# Side-chain swaps in a nanobody against THEM4

A helical isoleucine, next to a proline and a turn away from an acidic pair, marked this site on the acyl-coenzyme A thioesterase THEM4 of Sphingobium indicum. Beyond the helix, a glycine-rich loop led into a strand. All structures and binding effects described here were inferred by computation, and none was observed in an experiment.

Target sequence, possibly a single domain: MTFGDYFLGGNAAAHGGAVSLLFDEVLGIPANSGPGGMARTAYLHVNYRAITPMNRPLTVTATLYAVEGRKRFVRGELKDGDRLCADADGLFLVLLPGQQ

Starting nanobody: QVQLVESGGGSVQAGGSLRLSCAASGSTSSIDAFGWFRQAPGKEREGVAALLKAIDLSYYANSVKGRFTVSLDNAKNTVYLQMNSLKPEDTALYYCAARLRNPNRPPGESGFDYWGQGTQVTVSA

In silico complex, binder last:
């Protein structure tokens, strides 16, 4: 994926909020398991390890590493080649059928 | 409304390849993400791949990374899942899903609004 000029932050780097939005979107995918088809973000903890470059192909990953009842624990990484730009840990709550 | 129709499933031996297609029809201009999910018997449905259109991002589960590729033909509103180096553990019913852009969606909720009927993939040893 590539961050375009819409997401420009300081020093020609992707805005930190755009990185956080990316992780919320991506980590929600593996968290979206079970019968309900919906999940809610309980928390998202993002670590900014290095500058996230603009206009370059980046790799994002997400791994569901624990399940406890409705809780889905997901971690992710955002990398420029082998360089770690950011990582995240999130807790998602799967909604059961008929729940809000 | 949106309708999703999967095709391309079937049986293949381990190491083989299949290409799944998902044709979207109806009010497709509002779609901001496509996803591929799978469910094996006795297991919960899991996300396999997704394409987030606004940020031009392709997501892959770790179990399929490097083997599967998601792509979109915007002109045909058709999303594909190219599955290479298939393994018996990839055996599942594969679903296409689409998410509509919805500015009224409550913060922190995620999910897909429309789902296909599924196409079976069976990988024999």
């Amino acid at each position: 994926m590539t961050f375009g000029d819409y997401f420009l932050g300081g020093n020609a780097a992707a805005h930190g909020g755009a990185v956080s939005l990316l992780f919320d979107e991506v980590l929600g995918i593996p968290a979206n398991s079970g019968p309900g088809g919906m999940a809610r973000t309980a928390y998202l903890h993002v670590n900014y390890r290095a500058i996230t470059p603009m206009n370059r192909p980046l790799t994002v990953t997400a791994t569901l590493y624990a399940v406890e009842g409705r809780k889905r624990f997901v971690r992710g990484e955002l990398k420029d080649g082998d360089r770690l730009c950011a990582d995240a840990d999130g807790l998602f709550l799967v909604l059961l059928p008929g729940q809000q | 409304q949106v309708q999703l129709v999967e095709s391309g499933g079937g049986s293949v031996q381990a190491g083989g390849s299949l290409r799944l297609s998902c044709a979207a029809s109806g009010s497709t201009s509002s779609i901001d993400a496509f996803g591929w999910f799978r469910q094996a018997p006795g297991k919960e449905r899991e996300g396999v791949a997704a394409l987030l259109k606004a940020i031009d991002l392709s997501y892959y589960a770790n179990s399929v990374k490097g083997r599967f590729t998601v792509s979109l033909d915007n002109a045909k509103n058709t999303v594909y899942l190219q599955m290479n180096s298939l393994k018996p553990e990839d055996t599942a019913l594969y679903y296409c899903a689409a998410r509509l852009r919805n500015p009224n969606r409550p913060p922190g909720e995620s999910g897909f609004d429309y789902w296909g009927q599924g196409t079976q993939v069976t990988v024999s040893a």

Residues are numbered sequentially along each chain, without an antibody numbering scheme, and every swap was in the nanobody.

In the starting design, the first lead, CDR2 covered that isoleucine, I29, and its nonpolar neighbours. CDR3 hydrogen-bonded to the target strand at A39 and T41. The nanobody's E44, R99 and E109 formed salt bridges with the target's R72, E25 and R40, respectively.

## S110Q

S110Q, in CDR3, was predicted to be harmful. The serine had bonded to the backbone of target A39 through both its own backbone and its hydroxyl. The variant had no reliable pose, but glutamine's longer reach may have been a poor match for so close a partner.

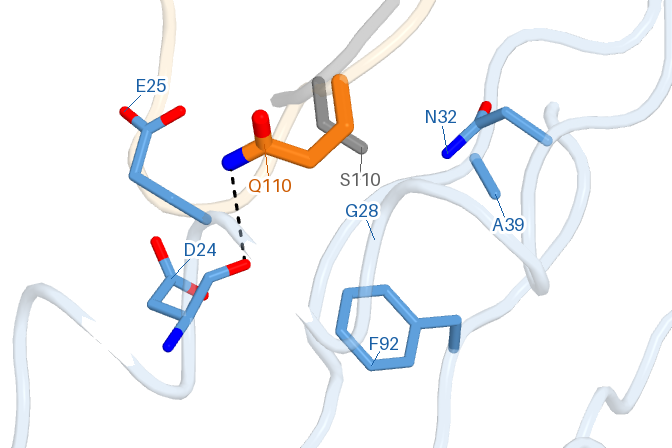
S110Q near target D24, E25 and A39, with the old side chain gray, the new one orange and target residues blue. Each close-up shows one of several predicted models, with close polar atoms joined by dashes; the discussion ignores those that don't recur across predictions.

## L52N+I55L+S110T

With L52N+I55L+S110T, predicted binding was much weaker. In CDR2, L52 had grazed target E25 and V26, and I55 had rested against target F7. Threonine kept a hydroxyl at 110 but added a branch. The complex could not be modelled with confidence, and no single swap could be blamed.

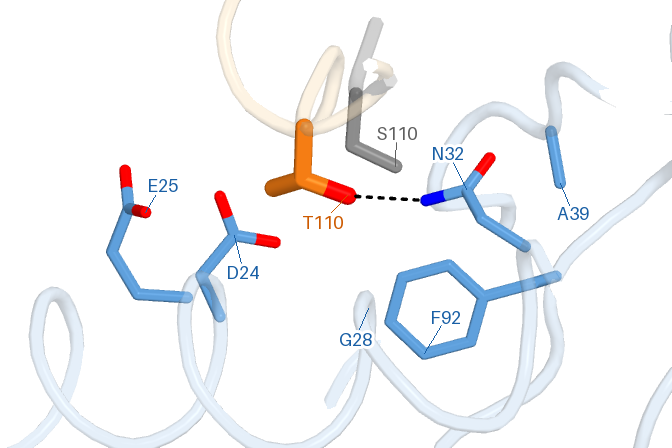
S110T with target D24, E25, G28 and A39.

## N102D+E109P+G111E

The CDR3 swaps N102D+E109P+G111E were predicted to be harmful. N102 had no lasting contact, E109 had touched target M38 and paired with R40, and G111 had skimmed the target loop. No dependable pose emerged. Proline restricts the backbone while glycine frees it, so the swaps may have reshaped CDR3.

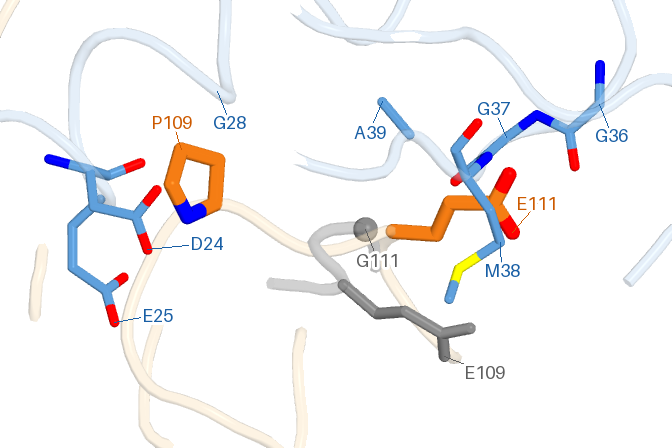
E109P and G111E overlaid on the earlier pose, near target G37, M38 and A39.

## Y59W+G108H+F112L

Y59W+G108H+F112L gave weaker predicted binding than the current lead. Y59 in CDR2 had covered target V26, I29, P30 and A62. In CDR3, G108 had bonded through its backbone to target T41, and F112 had brushed N32 and G37. The new pose was uncertain, and the effects could not be separated.

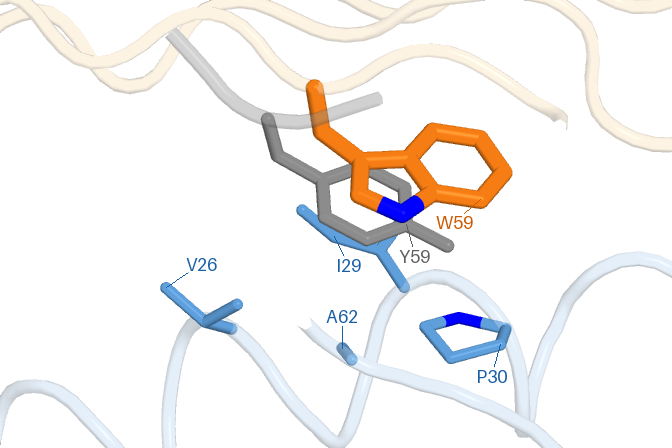
Y59W with target V26, I29, P30 and A62.

## D56S+G108R+S110D

D56S+G108R+S110D was predicted to be very harmful. D56 in CDR2 had only grazed target M1, but G108 and S110 had paired with the target strand. Bulk at 108 or negative charge at 110 may have disturbed that pairing, though no trustworthy pose was available to show it.

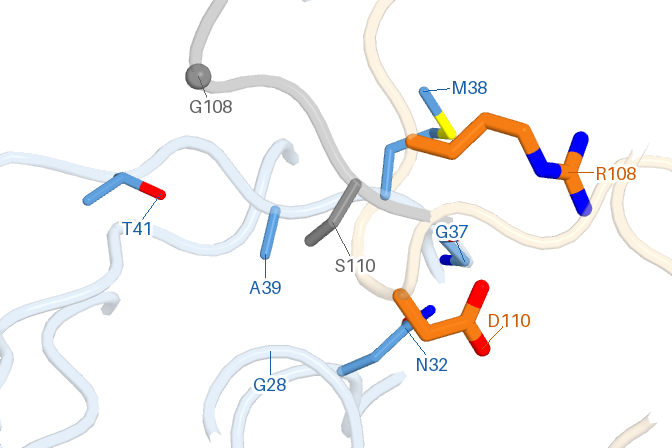
S110D and G108R superposed on the earlier pose, beside target A39 and T41.

## Y59D+G111L+F112Q

For Y59D+G111L+F112Q, predicted binding was weaker. Aspartate replaced the ring over target I29 and P30 with a charge that would be costly to bury. The other swaps altered light contacts around target N32 and G37. With the pose unresolved, the cause remained open.

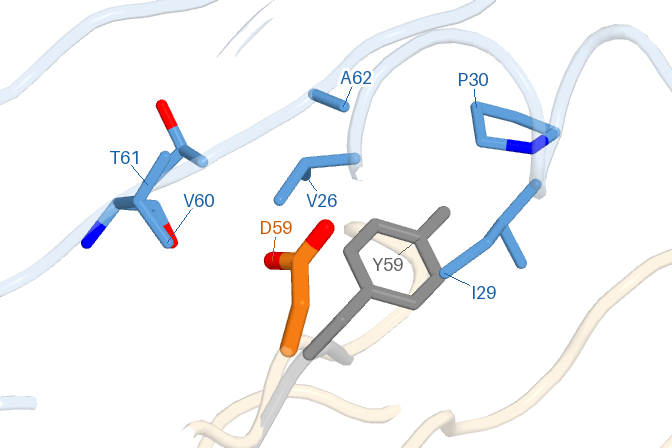
Y59D placed on the earlier pose, with target V26, I29, P30 and A62.

## L52M+I55F+R105S

L52M+I55F+R105S was predicted to be strongly harmful. Both CDR2 swaps stayed hydrophobic but changed the shapes facing target E25, V26 and F7, while R105 in CDR3 had lacked a steady partner. No convincing pose was found. Preserving nonpolar character was not enough in this combination.

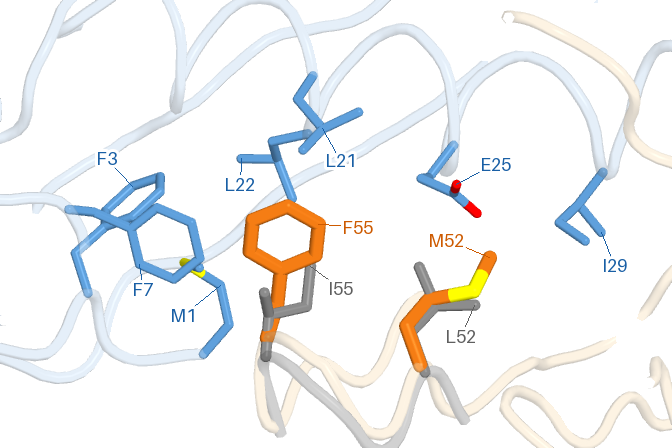
I55F and L52M near target M1, F7, E25 and I29.

## L52Y+D56Y+Y59V

Predicted binding with L52Y+D56Y+Y59V was far weaker. Large rings replaced CDR2 residues that had made only glancing contacts, and a short valine replaced the ring covering target I29 and P30. Crowding or lost coverage could have been responsible, but the pose was too uncertain to tell.

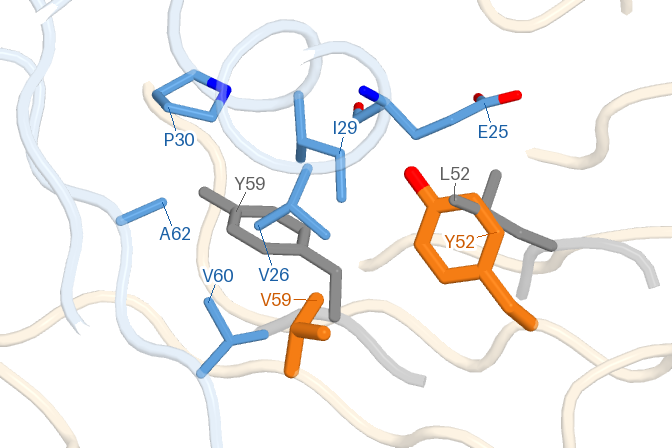
Y59V and L52Y with target E25, V26, I29 and P30.

## S110E

S110E alone was predicted to be very harmful. The hydroxyl that had bonded to target A39 gave way to a carboxylate, which cannot donate a hydrogen bond. No reliable pose remained. Repulsion from target D24 and E25 might explain why it fared worse than the similarly sized glutamine.

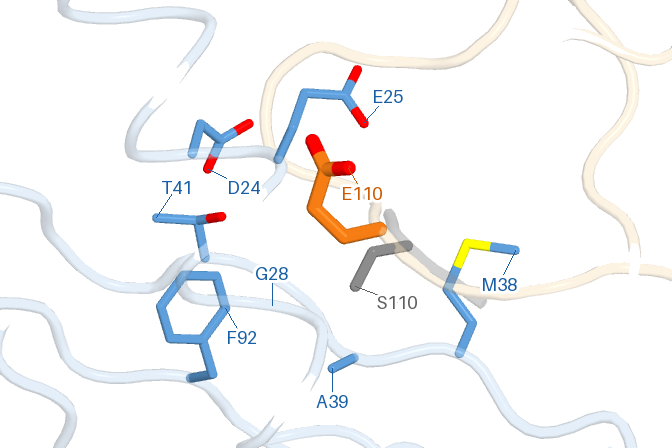
S110E among target D24, E25, A39 and T41.

## E109P+S110Q+G111R

E109P+S110Q+G111R made predicted binding much weaker, leaving the starting design in the lead. The swaps removed the acid paired with target R40, the hydroxyl bonded to A39 and a flexible glycine beside M38. The variant could not be placed confidently; S110Q, already unfavourable alone, probably contributed.

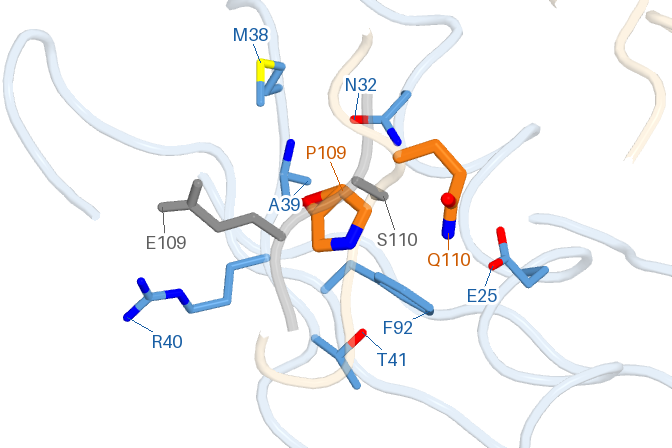
E109P and S110Q beside target M38, A39, R40 and T41.

## R105K

R105K was predicted to be harmless, with binding about unchanged, and was not carried forward. Neither arginine nor lysine held a steady target contact, and the positive charge was conserved. Nanobody L52 gained contact with target E25, to no evident benefit.

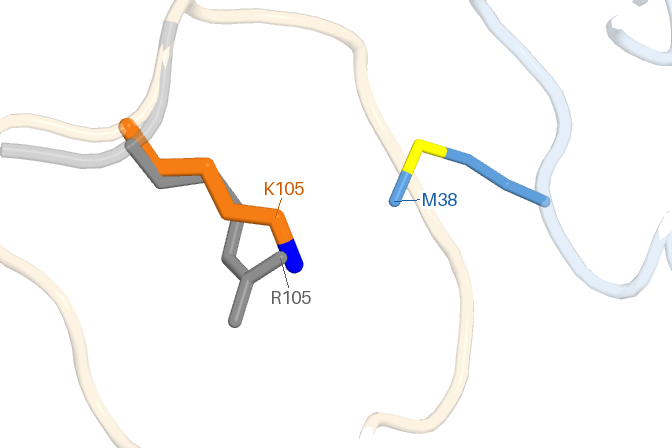
R105K with target M38.

## Y59W

Y59W by itself was predicted to be very helpful, and it became the current lead. Tryptophan kept the contacts with target I29 and P30, gave up the one with V26, and hydrogen-bonded to the backbone of A62. Nanobody I55 also gained contact with target M1.

An indole offers a broad nonpolar face and an NH donor, which plausibly suited a hydrophobic patch bordered by exposed backbone. The earlier loss with Y59W+G108H+F112L therefore pointed to the accompanying CDR3 swaps.

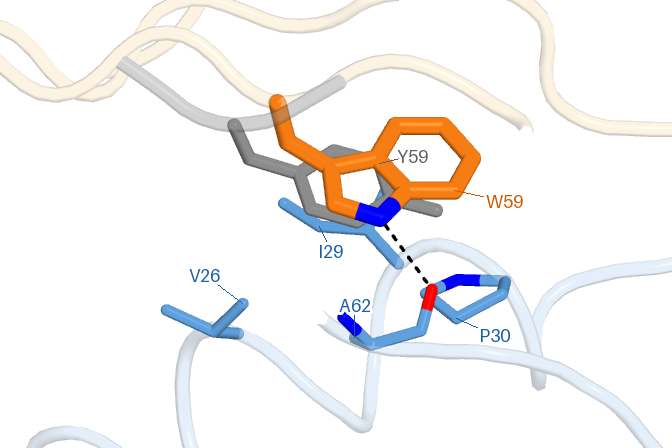
Y59W against target V26, I29, P30 and A62.

## A33I+W59Y+E109L

Against the tryptophan lead, A33I+W59Y+E109L had much weaker predicted binding. The pose shifted, and the new I33 in CDR1 only brushed target E25. Tyrosine still covered target I29 and P30 but lacked the bond to A62, while L109 traded the salt bridge with target R40 for contact with M38. Undoing the tryptophan swap probably explained part of the loss.

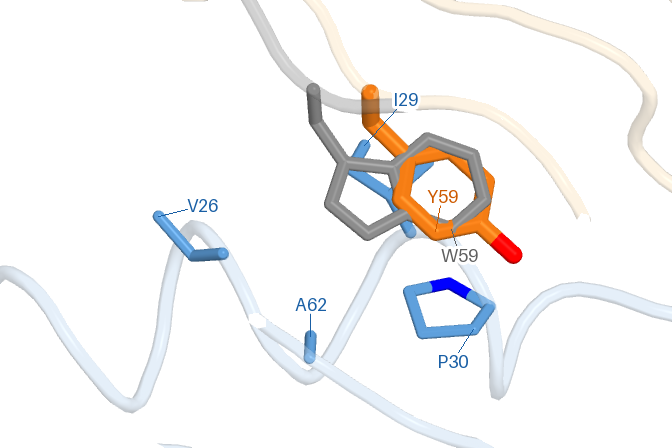
W59Y with target V26, I29, P30 and A62.

## R99Q+F112S+D113L

R99Q+F112S+D113L, all in CDR3, was predicted to be strongly harmful. In the current lead, R99 had paired with target E25, F112 had made a backbone bond to G37, and D113 had grazed M38. Neutral glutamine could not preserve the salt bridge, one possible cause in a variant with no dependable pose.

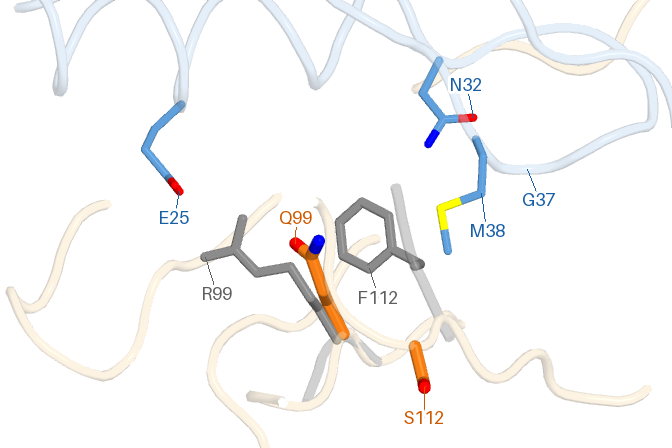
F112S and R99Q overlaid on the earlier pose, near target E25, N32 and G37.

## L57Y+G108L+E109G

With L57Y+G108L+E109G, predicted binding was far weaker. L57 in CDR2 had nestled among target M1, V26 and V60, where tyrosine may have been too large. The other swaps added bulk beside target T41 and removed the partner of R40. The modelled complex was too uncertain to distinguish these explanations.

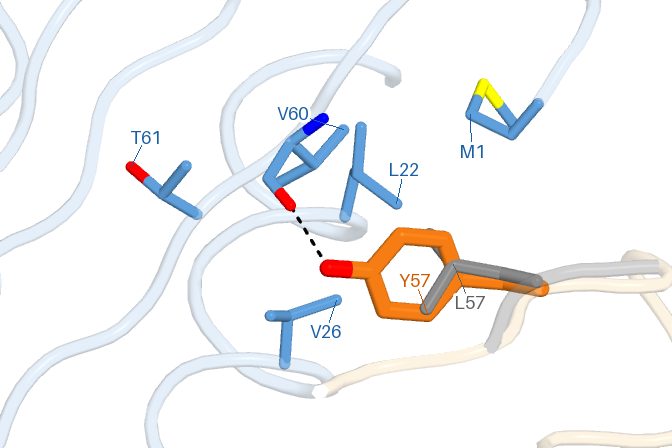
L57Y among target M1, L22, V26 and V60.

## S110N

S110N was predicted to be harmful. Asparagine gave up the bonds to target A39 and bonded instead to the side chain and backbone of D24. Nanobody F37 and R45 gained contacts with target S33, and L52 with E25, but E44 and R45 lost contacts with target G34, and I55 with M1. The new bonds apparently did not repay the loss of strand pairing and the wider rearrangement.

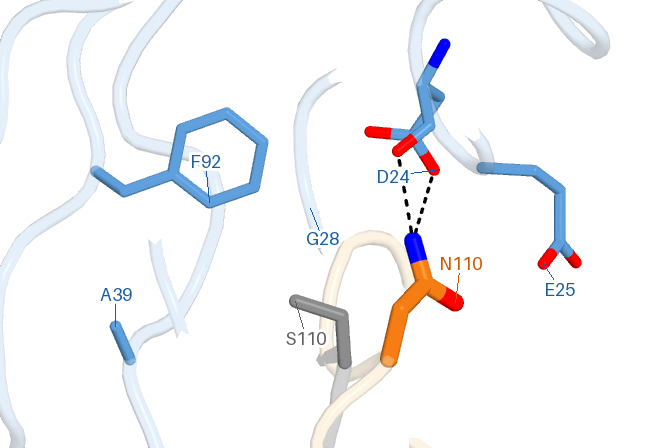
S110N near target D24, E25, G28 and A39.

## P107S+E109L+S110N

P107S+E109L+S110N gave stronger predicted binding and became the current lead, retaining W59. This time N110 kept the backbone bond to target A39, lay against G28 and hydrogen-bonded to T41. L109 exchanged the salt bridge with target R40 for nonpolar contact with M38. S107 lightly touched R40, whereas the proline had made no steady contact.

Since asparagine alone had been unfavourable, its neighbours evidently mattered. Removing proline may have let CDR3 settle differently, or leucine may have steadied it, but neither swap was tested alone.

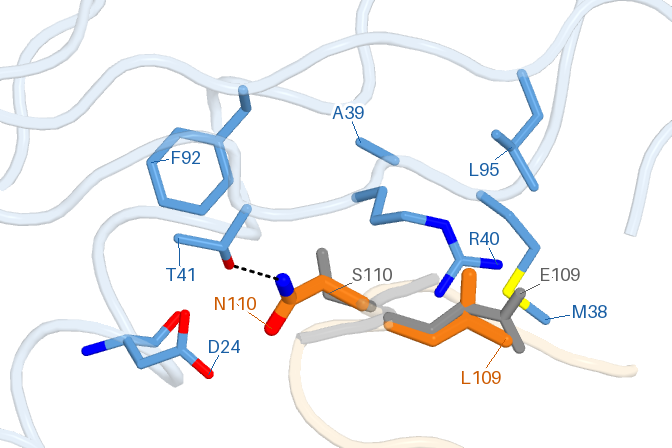
S110N and E109L with target M38, A39, R40 and T41.

## D56E+W59I+R99N

D56E+W59I+R99N was predicted to be very harmful. D56 had been marginal, just reaching target M1. Isoleucine, however, lacked both the ring that covered target I29 and P30 and the donor for A62, and asparagine lacked the charge for E25. Either loss could have mattered, though no credible pose showed which.

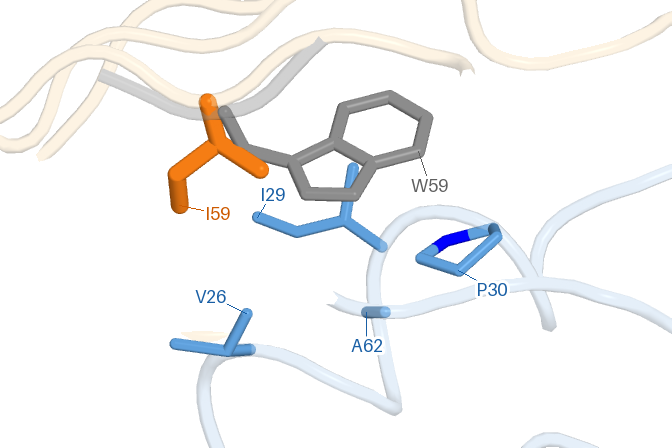
W59I superposed on the earlier pose, with target I29, P30 and A62.

## G111K

G111K alone made predicted binding much weaker. Glycine had skimmed target N32, G37 and M38, whereas lysine lay against M38. That firmer contact did not explain the loss. The position may have needed glycine's small size or backbone freedom, consistent with the poor showing of every design that replaced it.

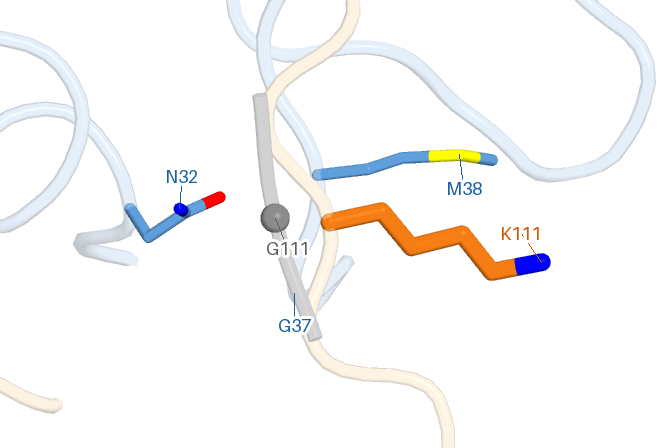
G111K beside target N32, G37 and M38.

## Y59W+P107S+E109L+S110N and the needs of the site

The best design overall carried Y59W+P107S+E109L+S110N. Its predicted binding was much stronger than that of the starting nanobody, and its interface was modelled with confidence.

Final sequence: QVQLVESGGGSVQAGGSLRLSCAASGSTSSIDAFGWFRQAPGKEREGVAALLKAIDLSWYANSVKGRFTVSLDNAKNTVYLQMNSLKPEDTALYYCAARLRNPNRPSGLNGFDYWGQGTQVTVSA

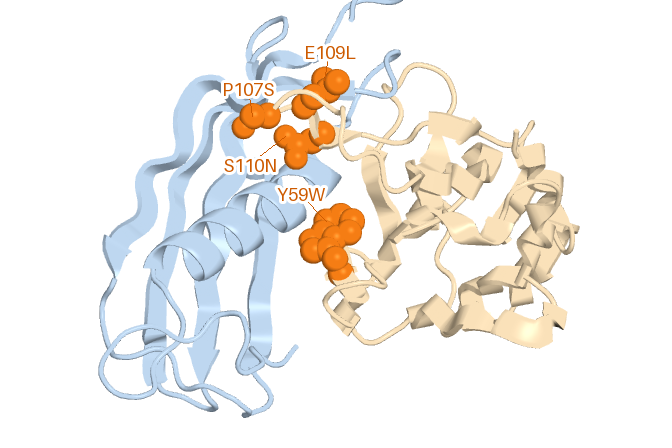
The whole final complex, with the target pale blue, the nanobody pale orange and the changed side chains as orange spheres.

The predictions favoured nonpolar cover for the target helix. The clearest gain came from tryptophan at nanobody position 59, spanning target I29 and P30 and bonding to the backbone of A62. Nanobody A50 and L52 also met I29, while L57 fitted against target M1, V26 and V60.

Along the target loop and strand, the predictions favoured backbone pairing: nanobody R45 with G34, G108 with T41, N110 with A39 and F112 with G37. Glycine remained the preferred residue at 108 and 111. Asparagine suited 110 only in the company of S107 and L109, whose side chain met target M38. The best design kept nanobody R99 opposite target E25 and E44 opposite R72, but did without the salt bridge to R40.

The clearest things to avoid, by these predictions, were glutamate or glutamine at 110 and lysine at 111. Designs that enlarged G108, neutralised R99 or removed the aromatic ring at 59 also fared poorly, although those swaps were only tested in combinations.